# Mutating a nanobody against a Paenibacillus TetR family protein

The target is a TetR family transcriptional regulator C-terminal domain-containing protein from Paenibacillus.

Target sequence: MKKLIMETLPDTDEKRAESEVWMAFTAQALTDPSLKELAHKVYGHLRYMFEHVITQLSSLGYMSGDLDIEIEIQRLYALVDGLVLHAVLNPESYPASRLEAVIDYHLRSLCPNSPDSLAK

Starting nanobody, numbered sequentially: DVQLVESGGGLVQAGGSLGLSCAASGTISSFNIMGWYRQAPGKQREMVATSLSRGGAEYADSAKGRFTISRDNAKNTVYLQMNSLKPEDTAVYYCNYDSVSPSGGRLDYWGQGTQVTVSS

The predicted pose of the binder on its target:
């Protein structure tokens, strides 16, 4: 599951360049109707991926039974978006190891019942 | 300019499997959504499965659990593996490439289509 999340993060120069295009596009989509449709498609793709991550962790019994699955999907997506933004704006503060550490911390807090293999 | 070449269509019996391929060439953005839509006679074109370059996929309800989209970013190619095919899957399948130019304009390209026919 962590590997799927890490694929969306700019931990290489190529992914960083892609993330810069993504950020510029997202800003333009706020005011350009034709780009809003594409932005909706992008949102749907990432949401399905994060939904898969959260529902798999839940189905394996790793997550607390008290958690709101829909909110945790939204929270994970928002966290990833924020990491992408910060890594593009401040790459020296967000090397690949820092991105991974933030994701690990989040997954550990979600999954009190899981083995340490999720942290790897 | 982006050119799309579909392949892999044909005739198959119900319950069978078929793989489609779509290769994109030309000026390819590293940020794109590629995938498959289909149109049966007398019906509107509908999304089947699409893949975002940075990760994630979206599936129509009719495709979930039976179809799998995958991609090879090095070859700018997407694949659709269709299993457990039904007569209602009979349609022309179109590849789509959806992205933005560096100047911010939307780039939306379509292939010529490949016929998939599922006999009962």
């Amino acid at each position: 599951m962590k590997k799927l999340i890490m694929e969306t993060l700019p931990d290489t120069d190529e992914k960083r360049a892609e993330s810069e295009v993504w950020m510029a596009f997202t800003a333009q989509a706020l005011t350009d109707p034709s780009l809003k449709e594409l932005a909706h498609k992008v949102y749907g793709h990432l949401r399905y991926m994060f939904e898969h991550v959260i529902t798999q962790l839940s189905s394996l019994g790793y997550m607390s039974g008290d958690l709101d699955i829909e909110i945790e999907i939204q929270r994970l997506y928002a966290l990833v978006d924020g990491l992408v933004l910060h890594a593009v704006l401040n790459p020296e503060s967000y090397p690949a190891s820092r991105l991974e550490a933030v994701i690990d911390y989040h997954l550990r807090s979600l999954c009190p019942n899981s083995p340490d293999s999720l942290a790897k | 300019d982006v050119q799309l070449v579909e392949s892999g269509g044909g005739l198959v019996q119900a319950g069978g499997s078929l793989g489609l391929s779509c290769a994109a060439s030309g000026t390819i953005s590293s940020f794109n959504i590629m995938g498959w839509y289909r149109q049966a006679p007398g019906k509107q074109r509908e999304m089947v499965a699409t893949s975002l370059s940075r990760g994630g996929a979206e599936y129509a309800d009719s495709a979930k659990g039976r179809f799998t989209i995958s991609r090879d970013n090095a070859k700018n190619t997407v694949y659709l593996q269709m299993n457990s095919l039904k007569p209602e899957d009979t349609a022309v399948y179109y590849c789509n490439y959806d992205s933005v130019s560096p100047s911010g304009g939307r780039l939306d390209y379509w292939g010529q289509g490949t016929q998939v026919t599922v006999s009962s």

All structures and binding outcomes here are predictions from a modeled interface, not measurements.

## CDR2 positions 57 and 59

The first design makes A57→P in the binder's CDR2, where alanine grazes target H45 and Y48. This variant is predicted to bind about as tightly as the starting nanobody, which remains the running best. Proline rests against Y48, but the added contact apparently brings little net benefit.

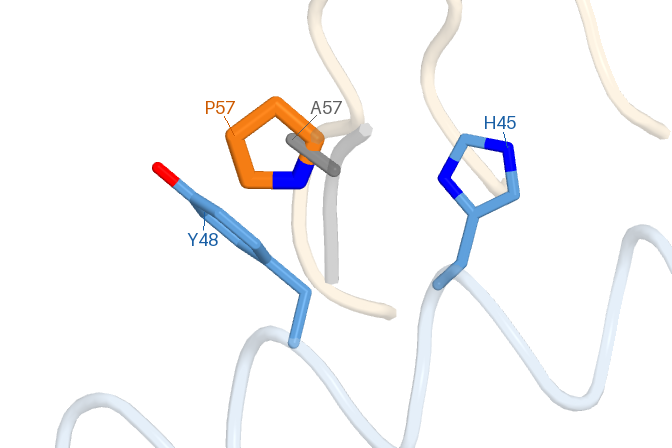
A57→P beside target H45 and Y48, with the old side chain gray, the new one orange and target residues blue. Each close-up shows one of several predicted models, with close polar atoms joined by dashes; the text follows the consensus of the predictions, so the two can differ.

Y59→R replaces a CDR2 tyrosine that has no lasting contact with the target. The predicted effect on binding is favorable, and R59 is carried forward. Arginine makes no lasting contact either, so the benefit is probably indirect: binder S30, R54 and E58 gain hydrogen bonds to target E18, S19 and the H45 backbone, respectively, although CDR1 loses some packing.

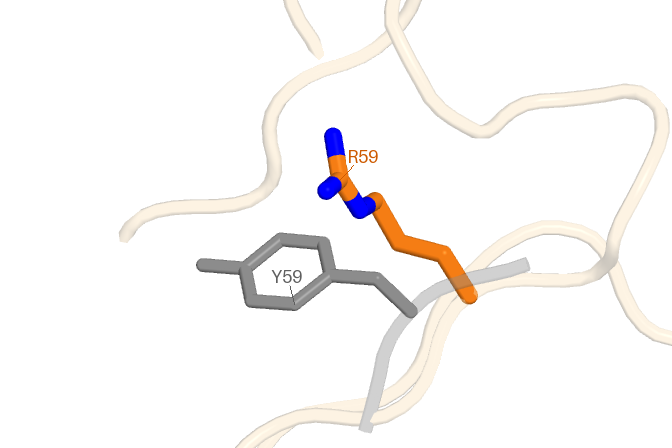
Y59→R, with no target residue near enough to be drawn.

## The three loops against the target's helices

The next design combines I33→L, G56→F, V100→I and R106→Y. Binder I33 lies against target K41, V42 and H45, G56 grazes H45 and M49, and V100 touches F25. Binder R106 hydrogen-bonds to the target's S34 backbone, forms a salt bridge with E37 and leans on L38.

Predicted affinity is greatly reduced, and the design is dropped. F56 and I100 reach more of the target, but L33 loses V42 and Y106 keeps only L38. The lost polar bonds may outweigh the added packing, though no single mutation can be blamed.

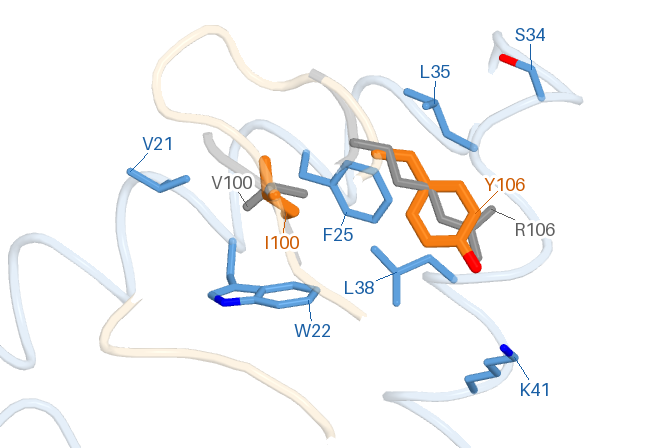
R106→Y and V100→I among target V21, W22, F25, S34, L35, L38 and K41.

S29→N, R54→Y, G55→F and S101→I come together. Binder R54 forms a salt bridge with target E18 and hydrogen-bonds to S19 and the K15 backbone. The others only brush the target: S29 at E18, G55 around L46, and S101 at V21.

Following these mutations, predicted binding is reduced. The pose shifts, with Y54 against target E18, F55 against T8 and L46, and neither N29 nor I101 engaged. Tyrosine cannot replace arginine's charge, which may contribute.

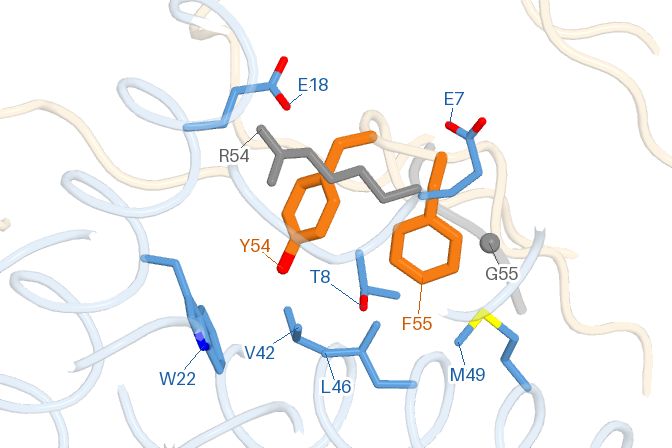
R54→Y and G55→F among target E7, T8, E18, W22, V42, L46 and M49.

Another design makes F31→I in CDR1 and S99→G, V100→I and D108→H in CDR3. F31 sits on target W22 and V42, S99 brushes L38, V100 touches F25, and D108 has no stable partner.

This variant is predicted to bind more tightly than the running best, and all four mutations are kept. I31 retains target W22, I100 spans W22 and F25, G99 still brushes L38, and H108 just reaches K41. The isoleucines may fit this aromatic patch better, but this design cannot divide the credit.

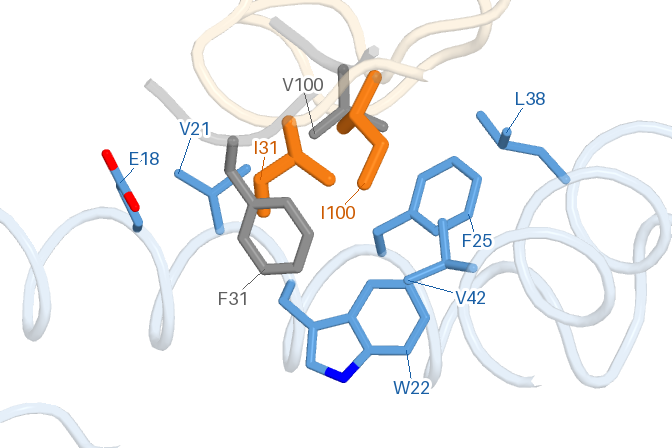
V100→I and F31→I among target E18, V21, W22, F25, L38 and V42.

I33→Q changes the CDR1 residue lying against target K41, V42 and H45. The predicted effect is severely detrimental. The nanobody can no longer be placed with confidence, so there are no new contacts to read. A polar amide probably suits this packed site poorly.

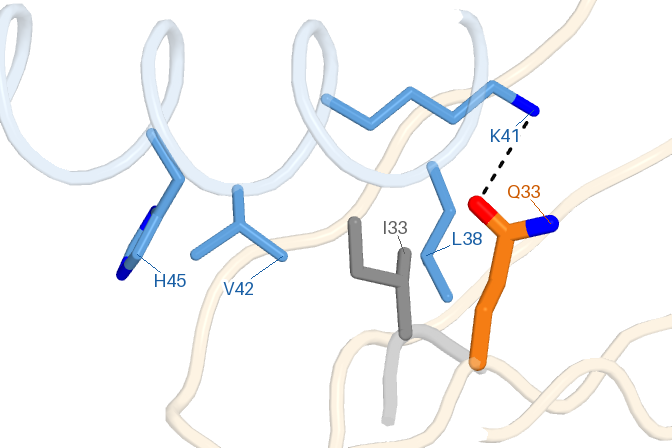
I33→Q beside target L38, K41, V42 and H45.

Next come R54→S, A57→V, G99→R and R106→G. In the running best, R54 hydrogen-bonds to the target's T8 backbone, A57 grazes H45 and Y48, G99 brushes L38, and R106 engages S34, E37 and L38.

Predicted affinity falls sharply, and no reliable pose emerges. Removing two bonded arginines and putting a bulky one in place of glycine are both plausible causes.

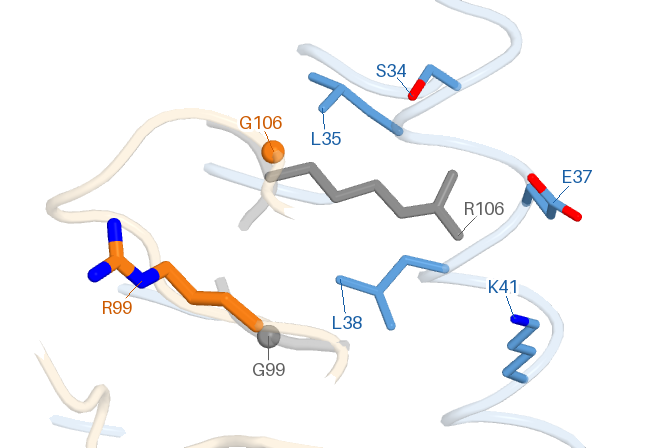
R106→G and G99→R laid onto the earlier design's pose, near target S34, L35, E37, L38 and K41.

I31→V, G56→S, G99→T and G105→Y alter all three loops. Binder I31 rests on target W22, while G56 skims H45, G99 skims L38, and G105 skims F25 and L35.

Following these mutations, predicted binding is greatly reduced. The pose is too uncertain for contacts to explain why, though replacing the glycines may restrict the shapes the loops can take.

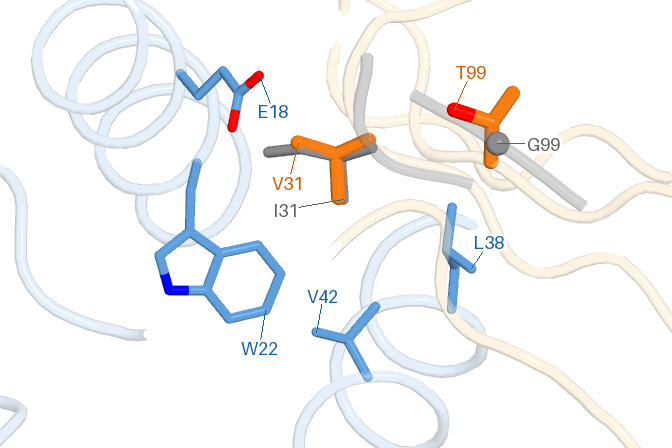
I31→V and G99→T laid onto the earlier design's pose, near target E18, W22, L38 and V42.

## CDR2 beside target H45 and Y48

A57→W returns to the binder alanine that grazes target H45 and Y48. This variant is predicted to bind more tightly than the running best, and replaces it.

Tryptophan spreads across target L4, Y48, M49 and H52, while its backbone hydrogen-bonds to H45. Binder E58 gives up its own bonds to H45, and binder R59 now leans on that histidine. The broad indole ring likely covers a largely hydrophobic surface that neither alanine nor proline can span.

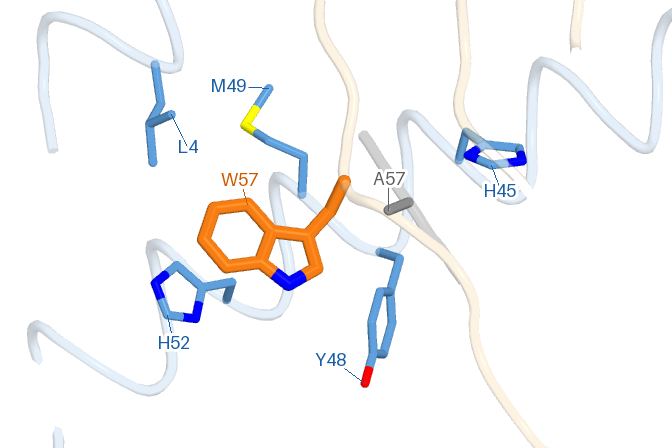
A57→W beside target L4, H45, Y48, M49 and H52.

## CDR3 beside target S34 to L38

I31→L, G105→P, R106→L and H108→D are made together. Binder I31 now contacts target E18, V21 and W22, G105 skims F25 and L35, R106 holds S34, E37 and L38, and H108 just reaches K41.

The predicted effect is strongly detrimental. P105 settles against target L35, but L31 keeps only W22, and L106 and D108 have no stable partners. Leucine cannot supply arginine's hydrogen bonds or salt bridge, a likely part of the loss.

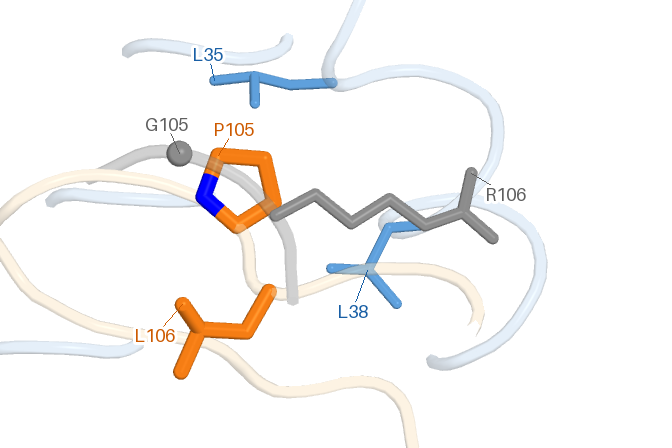
R106→L and G105→P near target L35 and L38, with the old binder laid onto the new pose.

The next design carries S51→V, L52→F, G99→A and R106→K. Binder S51 grazes target H45, L52 nestles against V42, H45 and L46, G99 brushes L38, and R106 holds S34, E37 and L38.

Predicted affinity is much lower. F52 adds target W22, and V51 and A99 keep their light contacts. K106 retains only the E37 salt bridge, and binder W57 loses a backbone bond to H45. Charge alone may be insufficient at 106, although the other mutations could also be responsible.

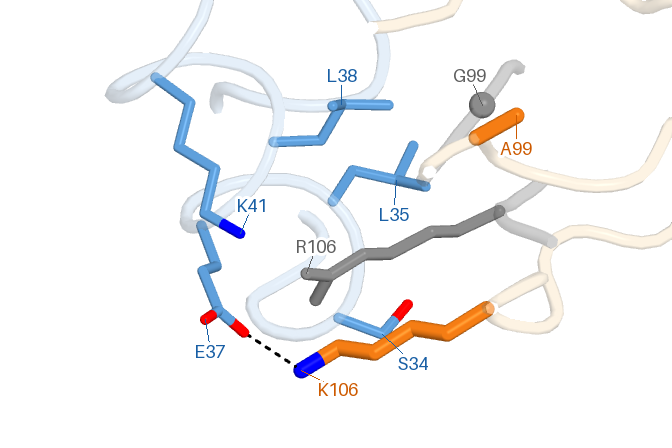
R106→K and G99→A among target S34, L35, E37, L38 and K41.

G105→F puts a ring on the binder position that skims target F25 and L35. Following this mutation, predicted binding is reduced. Phenylalanine finds no lasting contact, so it may cost the loop flexibility and return nothing.

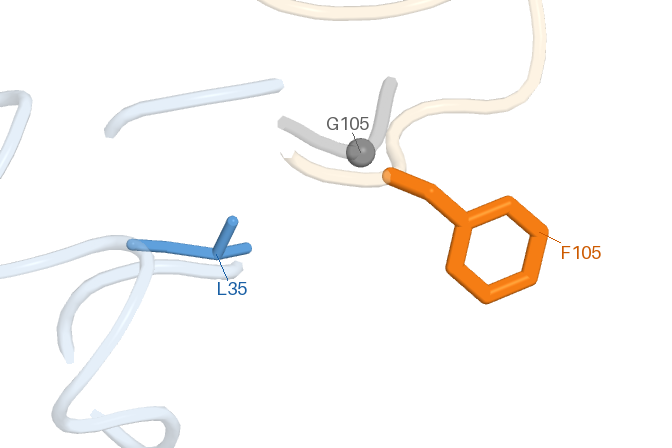
G105→F beside target L35.

## CDR1 beside target W22 and V42

I33→L now appears alone, at the binder residue touching target K41, V42 and H45. This variant is predicted to bind less tightly than the running best. Leucine keeps the same partners, but binder W57 loses its bond to the H45 backbone. The different branching may subtly change how the nanobody sits.

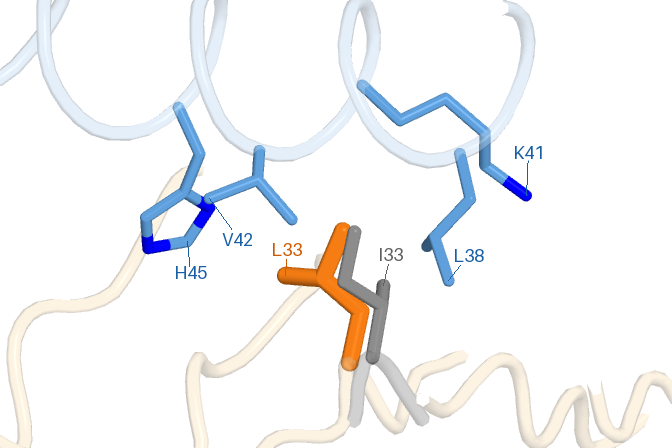
I33→L beside target L38, K41, V42 and H45.

I31→F restores the starting residue where isoleucine contacts target E18, V21 and W22. The predicted effect is strongly detrimental. Phenylalanine keeps W22 but trades E18 and V21 for V42, and binder W57 loses its hydrogen bonds to H45. The ring may be too bulky, which suggests that F31→I contributes to the earlier combined gain.

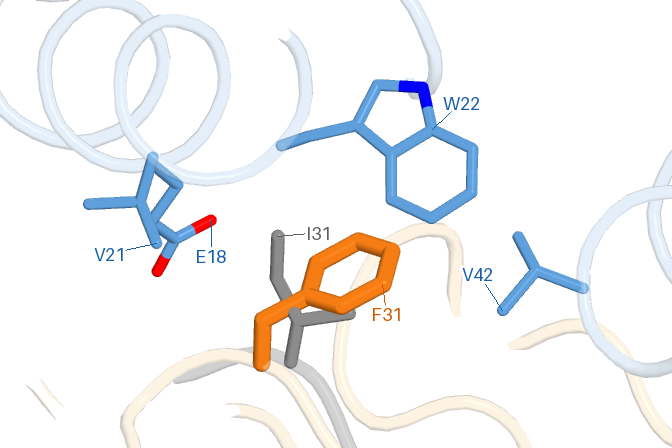
I31→F beside target E18, V21, W22 and V42.

## Loop contacts around target E18, L38 and H45

S30→A, R59→G, G104→S and R106→G form the next design. Binder S30 touches target E18, R59 leans on H45, G104 skims F25, Q28 and L35, and R106 holds S34, E37 and L38.

Predicted affinity is greatly reduced. A30 keeps target E18 and the G59 backbone bonds to Y48, but S104 has no stable partner and G106 merely brushes L38. Losing either arginine could matter.

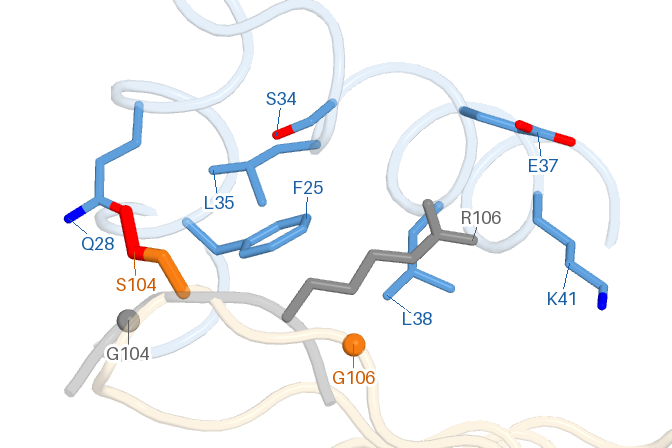
R106→G and G104→S among target F25, Q28, S34, L35, E37, L38 and K41.

G99→P changes the CDR3 glycine that brushes target L38. Following this mutation, predicted binding drops steeply. Proline makes no lasting contact, and despite some gains elsewhere, binder I33 loses target V42 and W57 loses a bond to H45. A rigid backbone here probably disturbs the fit of the other loops.

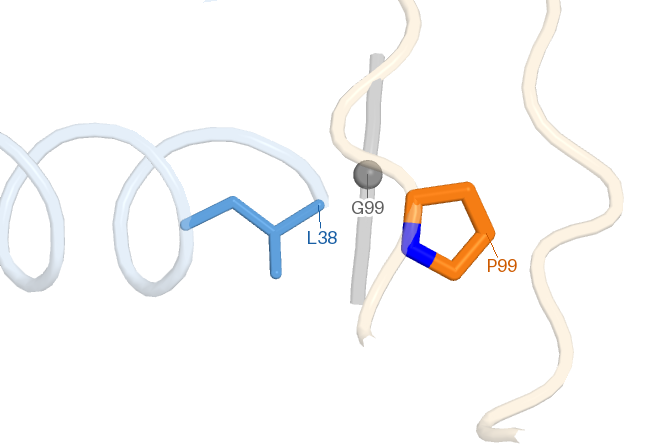
G99→P beside target L38.

## The whole interface

The best design carries F31→I, A57→W, Y59→R, S99→G, V100→I and D108→H. It is predicted to bind far more tightly than the start, with a confidently modeled interface.

Final sequence: DVQLVESGGGLVQAGGSLGLSCAASGTISSINIMGWYRQAPGKQREMVATSLSRGGWERADSAKGRFTISRDNAKNTVYLQMNSLKPEDTAVYYCNYDGISPSGGRLHYWGQGTQVTVSS

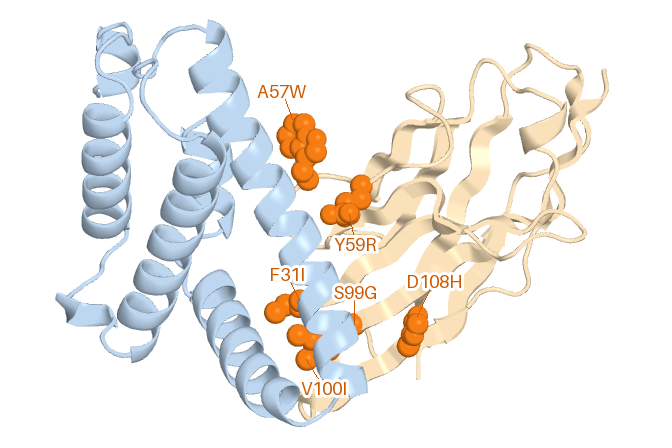
The final complex, with the target pale blue, the binder pale orange and side chains that differ from the start as orange spheres.

The predictions favor a broad aromatic side chain at binder position 57, covering target L4, Y48, M49 and H52. Its backbone should stay bonded to H45, which binder T50, L52 and R59 also contact. They favor isoleucine at 31 against target V21 and W22, and at 33 against K41, V42 and H45. Binder I100 covers target V21 and F25, though its own contribution is never isolated.

Charged residues complete the modeled interface: binder R54 pairs with target E18, D98 with K41, and R106 with E37. Every design replacing R54 or R106 is predicted to bind more weakly, although each also carries other mutations.

The predictions argue against phenylalanine at binder position 31 or 105, glutamine or even leucine at 33, and proline at 99. Added bulk appears useful where it meets a matching surface and leaves the contacts around target H45 well supported.